Editing a nanobody against an HPF/RaiA family protein

The target was an HPF/RaiA family ribosome-associated protein from an unclassified Flavihumibacter: MTIEIHSPYQKVDEKFLLELEKEIMHLSNLNKNISRAEINFRIDDPASLENKICEIRLTIYSDNLFSRRVSSSFEEAAREVIGDLHSKVVNQALLKNELPDELTTSIEI

The starting binder was a 126-residue nanobody: QVQLVESGGGLVQAGGSLRLSCAVSGRTSSVYAVGWFRQAPGKEREFVAGIRLNGPIIYVADSAKGRFTISRDNAKNSVYLQMDSLKPEDTALYYCAAREKEYVGNYNDEANYDYWGQGTQVTVSS

Co-folded model of the target and the binder:
């Protein structure tokens, strides 16, 4: 799996980027078919206090899952995106009848 | 000390592809990240793509997004830049560079890279 970051003008704390990597790897454990995460950080309206955008797109086979949030900090925007993607990853696995091994544990007849 | 040697440059027609290689030698365990930069004649050197050697994170400049792919082979101490859909504007001398600093703030700032290769020429004809 590859994590690609686009943030040419914005500084995001490297320690937070390592935490974000960990959260994305957790999503990959929920769905092993996630091959790529594309992360974009940008600033929207400079006049707004909540103008820090995080977008994350996950590639899953021929599909993708996308989330975009705006907040007063990139770190908070990213946390909101991760929470949204967690729900989407779980829901997509259930709809396709593909559950991650970690979630489906010993439910056998 | 760390040494970097680029290879894979050449002449290619627009729309074509090239794969650049960066062989890293010396104290390779001290290298945190490798980046590709390029310099066209009369232009400042600019960041193209970068990769951390201890995790899955890559950085890609907007000008290369969707066209260039950076990858690594840690067993061979090598970093690769696959360049697809080449344009005449991609004509430049391409350098790989290594940094030992874990955190730099600006991923595209060449001042944060400690070791540099000699460069390999990429020429894209129309």
């Amino acid at each position: 799996m590859t994590i690609e970051i686009h943030s040419p003008y914005q500084k995001v704390d490297e320690k937070f980027l390592l935490e974000l990597e960990k959260e994305i790897m957790h999503l990959s454990n929920l769905n092993k078919n996630i091959s790529r995460a594309e992360i974009n950080f940008r600033i929207d309206d400079p006049a707004s206090l909540e103008n820090k955008i995080c977008e994350i797109r996950l590639t899953i086979y021929s599909d993708n899952l996308f989330s975009r949030r705006v907040s007063s900090s990139f770190e908070e925007a990213a946390r909101e995106v991760i929470g949204d993607l967690h729900s989407k990853v779980v829901n997509q696995a259930l709809l396709k009848n593909e559950l991650p091994d970690e979630l489906t544990t010993s439910i056998e007849i | 000390q760390v040494q970097l040697v680029e290879s894979g440059g050449g002449l290619v027609q627009a729309g074509g592809s090239l794969r650049l290689s960066c062989a890293v030698s010396g104290r390779t365990s001290s290298v945190y990240a490798v980046g590709w930069f390029r310099q066209a004649p009369g232009k400042e050197r600019e960041f193209v793509a970068g990769i951390r050697l201890n995790g899955p994170i890559i950085y890609v400049a907007d000008s290369a997004k969707g066209r260039f792919t950076i990858s690594r082979d840690n067993a061979k101490n090598s970093v690769y830049l696959q360049m697809d859909s080449l344009k005449p504007e991609d004509t430049a001398l391409y350098y790989c560079a290594a940094r030992e600093k874990e955190y730099v703030g600006n991923y595209n700032d060449e001042a944060n890279y400690d070791y540099w290769g000699q460069g390999t020429q990429v020429t894209v004809s129309s």

All structures and binding effects described here were computed, not measured. Residues are numbered sequentially along each chain, without an antibody numbering scheme.

The site combined a target strand, around Thr2 to His6, with a helix bearing Glu14, Leu17 and Glu21. The binder's CDR2 loop ran along the strand, pairing backbone to backbone with target Ile3 and Ile5. Its CDR3 loop touched the helix, and its framework residues Val60 and Lys65 rested against target His6.

1. The first variant changed Pro56 to Gly in CDR2. The proline had packed against target Ile3 and Glu21 and shared a backbone hydrogen bond with Ile3. Per the model, the edit probably lowered affinity, so the starting design remained the running best. No reliable bound arrangement emerged. Glycine has no side chain, and may have left this part of the loop too loosely anchored.

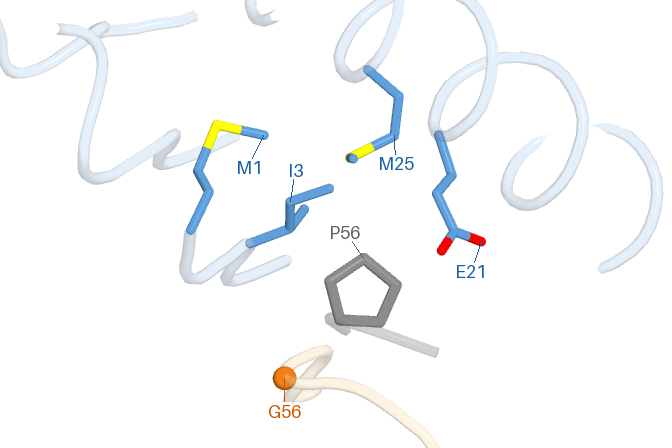
Pro56 to Gly, with the old side chain in gray, the new residue in orange, and target Met1, Ile3, Glu21 and Met25 in blue. These views use one predicted model apiece and draw its polar contacts as dashes; the description keeps to bonds found in a majority of the models.

2. This variant changed Tyr103 to Leu and Gly105 to Asp in CDR3. The tyrosine had touched target Asp13 and Glu14, while the glycine had no consistent partner. According to the prediction, the variant bound far better than the running best, and both edits were carried forward. Leu103 lay against target Glu14, Lys15 and Leu18, and Asp105 made a backbone hydrogen bond with target Val12. Binder Val104 also gained backbone hydrogen bonding to target Glu14, and binder Ile57 reached target Leu17. Leucine plausibly suited the nonpolar parts of the helix side chains, and the loop seemed better seated, but neither edit could be credited alone.

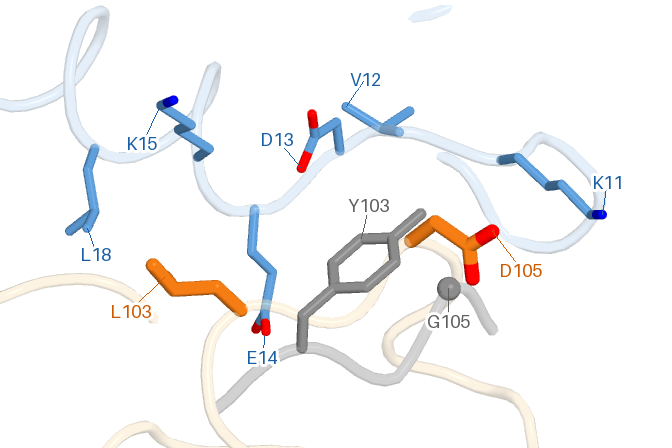
Tyr103 to Leu and Gly105 to Asp, beside target Val12, Asp13, Glu14, Lys15 and Leu18.

3. The edit was Ile57 to Glu, at a CDR2 position touching target Ile3, Ile5, Leu17 and Glu21. Relative to the running best, it made the predicted interaction far weaker and was dropped. The binder could not be placed with confidence. A carboxylate was probably costly in this largely hydrophobic patch between strand and helix, especially near the negative Glu21.

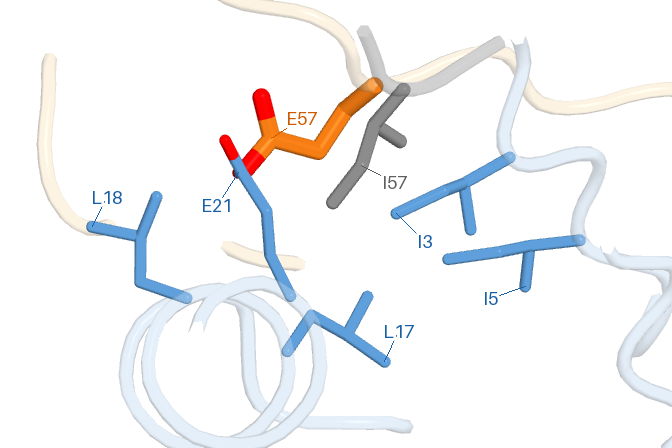
Ile57 to Glu, overlaid on the earlier design's pose, with target Ile3, Ile5, Leu17 and Glu21.

4. This variant combined Gly55 to Phe with Pro56 to Thr in CDR2. The glycine had only grazed target Glu21, while the proline sat against Ile3 and Glu21. Set against the running best, its computed affinity came out far behind, and neither edit was kept. There was no dependable complex to inspect. The bulky ring or the branched threonine might have distorted the loop.

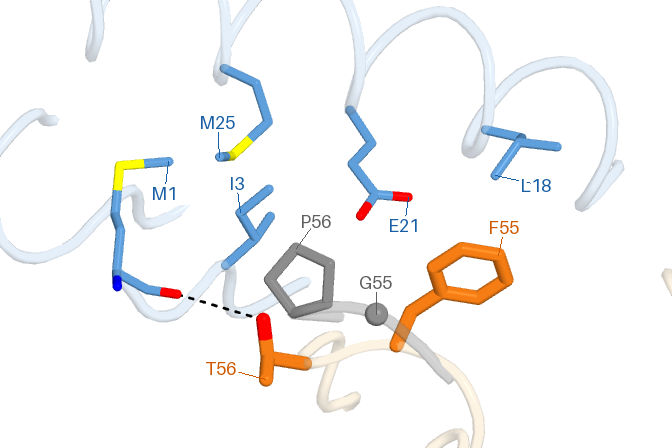
Gly55 to Phe and Pro56 to Thr, near target Met1, Ile3, Leu18, Glu21 and Met25.

5. The edits were Leu103 to Phe and Val104 to Tyr. The leucine had contacted target Glu14, Lys15 and Leu18, and the valine had held Glu14 through packing and backbone hydrogen bonds. With this pair, the binder ended up binding far worse in the model, and the running best stood. Its position on the target was uncertain. The larger aromatic side chains may have kept the CDR3 backbone from approaching the helix.

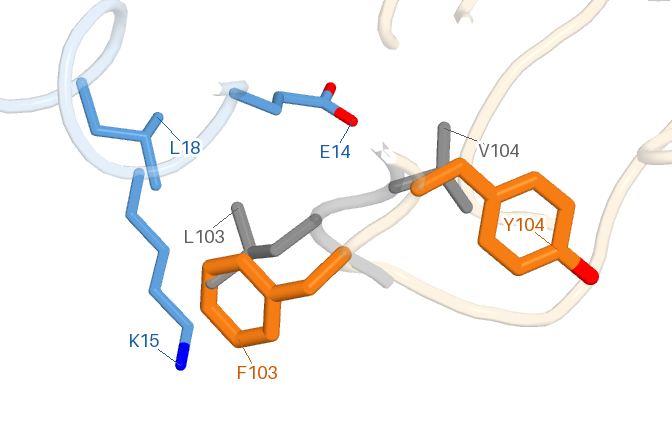
Leu103 to Phe and Val104 to Tyr, with target Glu14, Lys15 and Leu18.

6. This variant changed Arg99 to Tyr in CDR3, where the arginine had formed a salt bridge with target Glu14. The edit seemed to hurt predicted binding severely and was set aside. No trustworthy pose resulted, but a neutral tyrosine cannot supply that charge pairing, which likely contributed to the loss.

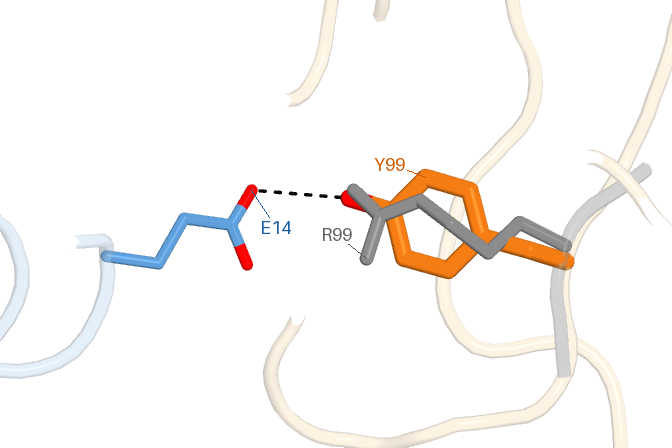
Arg99 to Tyr, with target Glu14.

7. The edit was Pro56 to Ser, replacing the ring that lay against target Ile3 and Glu21. Per the model, it probably boosted affinity, and it joined Leu103 and Asp105 in the running best. Ser56 kept the packing and backbone pairing with Ile3. Its side chain also hydrogen-bonded to the backbone of target Met1, and its own backbone bonded to Glu21. Unlike proline, serine offers both a small hydroxyl group and a backbone NH. Since glycine also has the NH and had fared worse, the side chain probably mattered.

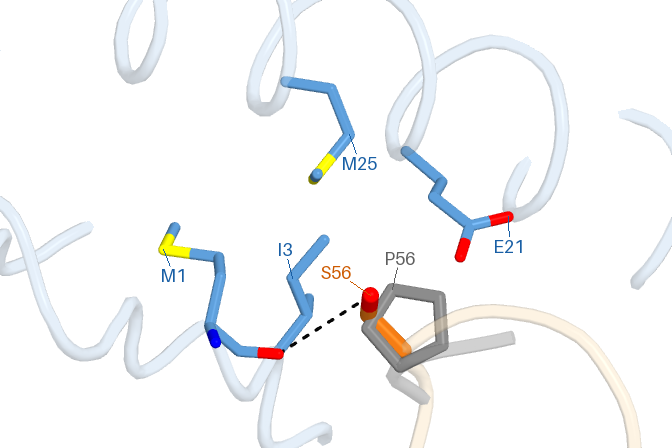
Pro56 to Ser, among target Met1, Ile3, Glu21 and Met25.

8. This variant changed Ile57 to Thr and Tyr59 to Thr in CDR2. The isoleucine had touched target Ile3, Leu17 and Glu21, while the tyrosine had covered Ile5 and Leu17 and hydrogen-bonded to Glu14. Relative to the running best, the pair made the modelled interaction much weaker and was discarded. No clear binding mode appeared. The shorter, more polar threonines probably covered the hydrophobic patch poorly, though their separate effects were unknown.

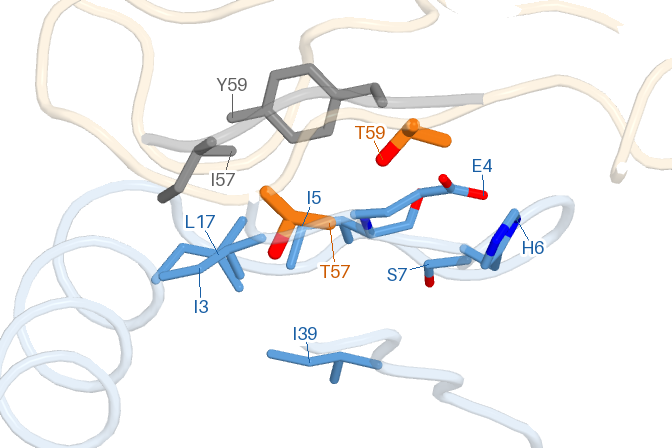
Ile57 to Thr and Tyr59 to Thr, overlaid on the earlier design's pose, with target Ile3 through Ser7 and Leu17.

9. The edits were Ser56 to Asn and Leu103 to Asn. The serine had bonded to target Met1, Ile3 and Glu21, and the leucine had rested on Glu14, Lys15 and Leu18. The variant's predicted affinity came out far behind that of the running best, which was retained. Asn56 gained a side-chain bond to Glu21 but lacked the one to Met1, and Asn103 no longer reached Leu18. Binder Asp105 lost its bond to target Val12 and binder Tyr107 its packing on Ile5, although binder Lys65 gained a bond to target Asn40. The new polar contacts apparently did not repay these losses.

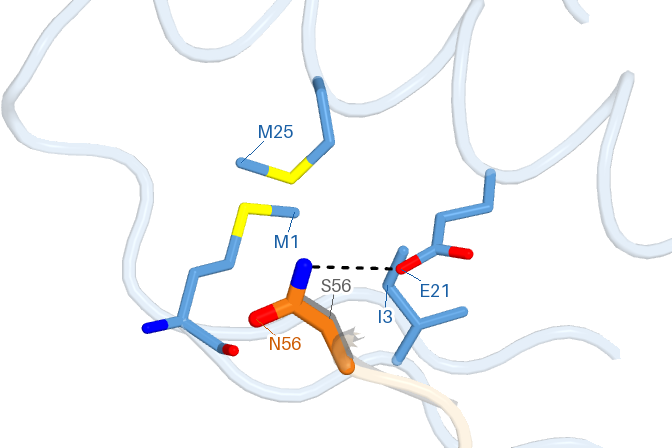
Ser56 to Asn, one of the paired edits, with target Met1, Ile3, Glu21 and Met25.

10. This variant paired Ser56 to Met with Tyr107 to Val in CDR3. The serine's hydroxyl had bonded to target Met1, while the tyrosine had touched target Ile5 and Ser7 and bonded to the Ser7 backbone. The binder ended up with far worse computed binding, so both edits were dropped. Met56 packed against target Met1 and Met25 without serine's bonds to Met1 and Glu21, and Val107 touched target Glu14 instead of the strand. Lost anchoring at either position could have been responsible.

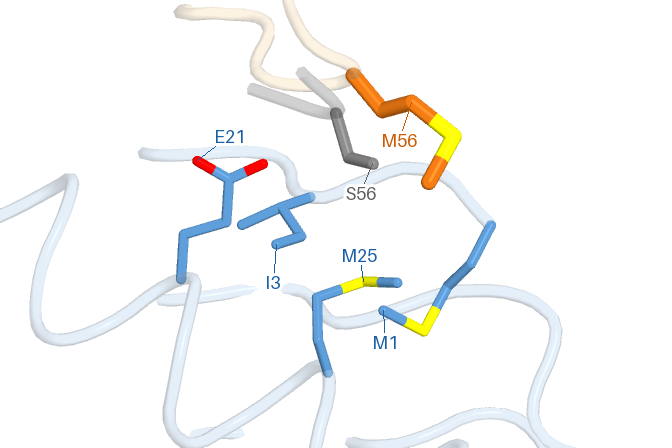
Ser56 to Met, with target Met1, Ile3, Glu21 and Met25.

11. Here Ser56 to Asn was made alone, replacing the serine that bonded to target Met1, Ile3 and Glu21. It seemed to hurt modelled binding greatly and was not kept. Asn56 preserved the backbone bonds to Ile3 and Glu21 but merely touched Met1. Binder Arg52 shifted from target Glu14 and Leu18 to Glu21, and binder Ile57 from target Leu17 to Ile5. The longer amide apparently could not reproduce serine's fit. Because this edit sufficed for a large loss, variant 9 said little about the cost of Leu103 to Asn.

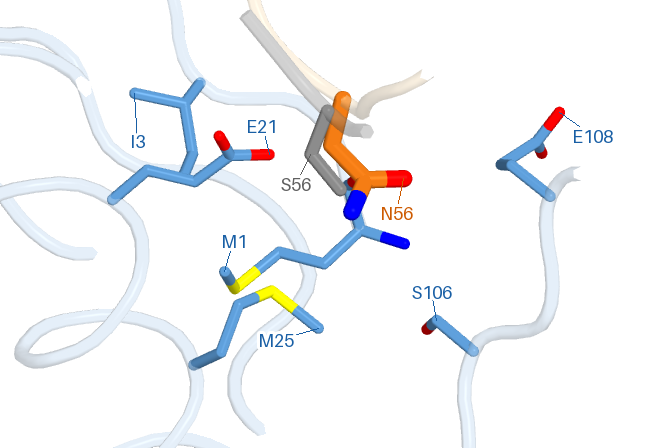
Ser56 to Asn, with target Met1, Ile3, Glu21, Met25, Ser106 and Glu108.

12. The edits were Ile57 to Asn and Arg99 to His. The isoleucine had lain against target Ile3, Leu17 and Glu21, and the arginine had paired with Glu14. Per the model, the combination probably lowered affinity sharply, leaving the running best unchanged. The complex was too uncertain to read. Asparagine is polar and histidine is short and mostly neutral, so both hydrophobic packing and charge pairing may have suffered.

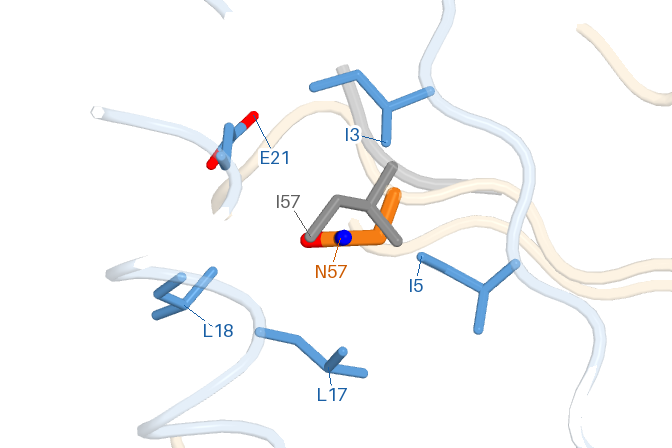
Ile57 to Asn, overlaid on the earlier design's pose, with target Ile3, Ile5, Leu17 and Glu21.

13. This variant changed Arg52 to Asn in CDR2. In the running best, the arginine formed a salt bridge with target Glu14 and leaned on Leu18. According to the prediction, the variant bound far worse, and the arginine stayed. No convincing placement was found. Asparagine presumably lacked the reach and charge needed to engage the helix.

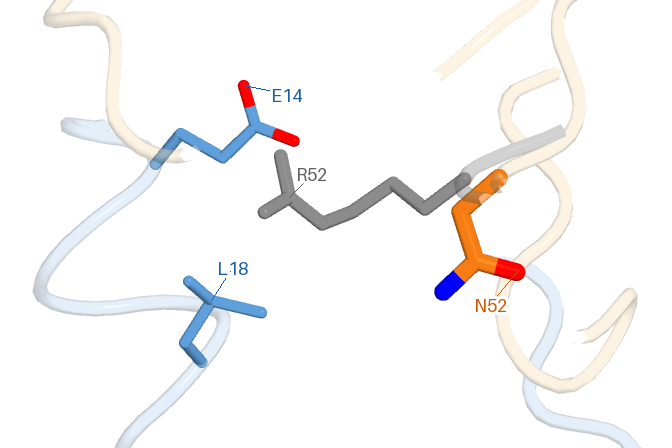
Arg52 to Asn, with target Glu14 and Leu18.

14. The edits were Ser56 to Ile and Tyr59 to Asn. The serine had bonded to target Met1, Ile3 and Glu21, and the tyrosine had contacted Ile5, Leu17 and Glu14. Relative to the running best, they made the predicted interaction far weaker and were dropped. The bound geometry remained unresolved. Losing the serine hydroxyl, the aromatic cover over the hydrophobic patch, or both could have explained the result.

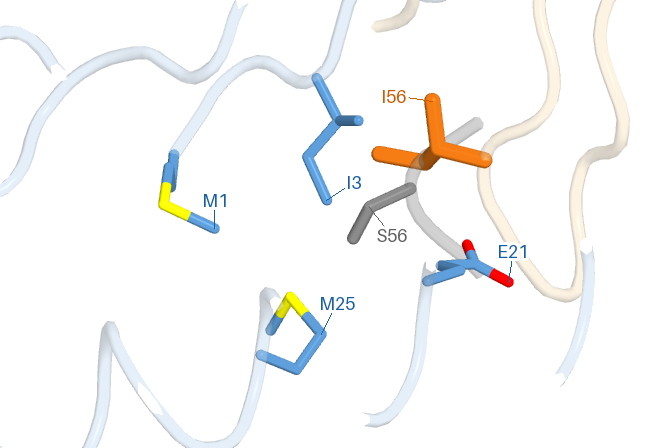
Ser56 to Ile, with target Met1, Ile3, Glu21 and Met25.

15. This variant changed Arg52 to Val and Ile58 to Tyr in CDR2. The arginine had engaged target Glu14 and Leu18, while the isoleucine had touched Thr2 and Glu4 and paired its backbone with Ile3 and Ile5. Computed affinity came out far behind the running best, and neither edit was kept. Tyr58 maintained the pairing and added a hydrogen bond to Glu4, but Val52 scarcely reached Glu14. Among other shifts, binder Ser56 lost its bond to target Met1, and both it and binder Ile57 stopped packing against Ile3. Given variant 13, losing the arginine was a plausible cause, though the tyrosine's own effect was unknown.

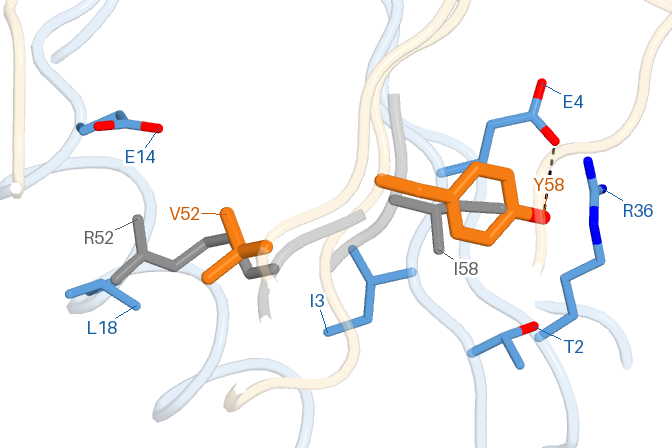
Arg52 to Val and Ile58 to Tyr, with target Thr2, Ile3, Glu4, Glu14 and Leu18.

16. The edits were Ser56 to Leu and Ile58 to Phe. The serine's side chain had bonded to target Met1, and the isoleucine's had rested on Thr2 and Glu4. The binder ended up binding far worse in the prediction, so the running best stood. Backbone pairing survived, with Leu56 touching target Ile3, Glu21 and Met25 and Phe58 lying across Thr2, Ile3 and Glu4. However, the Met1 bond disappeared, and binder Tyr107 lost its packing on target Ile5 and Ser7. The added bulk may have altered how the binder sat along the strand.

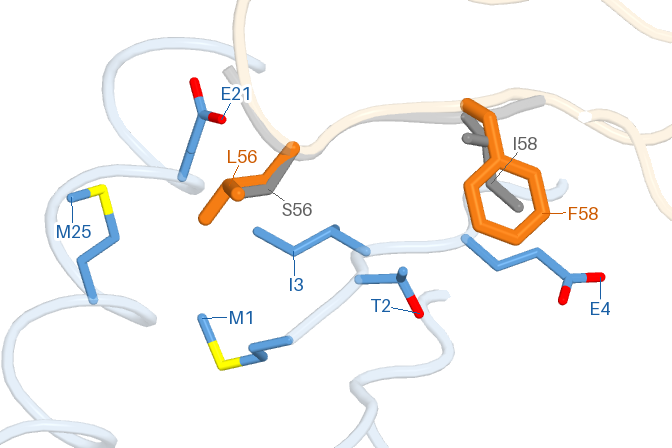
Ser56 to Leu and Ile58 to Phe, with target Met1 through Glu4, Glu21 and Met25.

The overall best was variant 7, which carried Pro56 to Ser, Tyr103 to Leu and Gly105 to Asp. Its interface was modelled with confidence, and it was predicted to bind far better than the start.

Its sequence was: QVQLVESGGGLVQAGGSLRLSCAVSGRTSSVYAVGWFRQAPGKEREFVAGIRLNGSIIYVADSAKGRFTISRDNAKNSVYLQMDSLKPEDTALYYCAAREKELVDNYNDEANYDYWGQGTQVTVSS

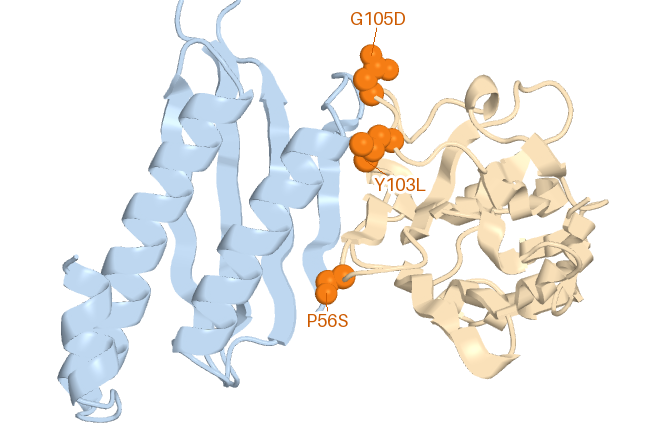
The final complex, with the target in pale blue, the binder in pale orange, and side chains that differ from the start as orange spheres.

The predictions favored a binder that paired its backbone with the target strand through positions 56, 58 and 60, and covered the patch of target Ile3, Ile5 and Leu17 with hydrophobic Ile57 and aromatic Tyr59. At binder position 56 they favored a small hydroxyl side chain able to reach the target Met1 backbone, and neither glycine nor asparagine substituted for it. Around target Glu14 they favored long, positive side chains at binder positions 52 and 99. In CDR3, Leu103 and Asp105 were favored together, with leucine on the helix and the backbone of Val104 and Asp105 bonded to target Glu14 and Val12.

The predictions argued against placing a negative charge at binder position 57 or removing either arginine. On the less direct evidence of paired edits, they also argued against shrinking Tyr59 or Tyr107, adding bulk at 55 or 56, and putting aromatic rings at 58, 103 or 104.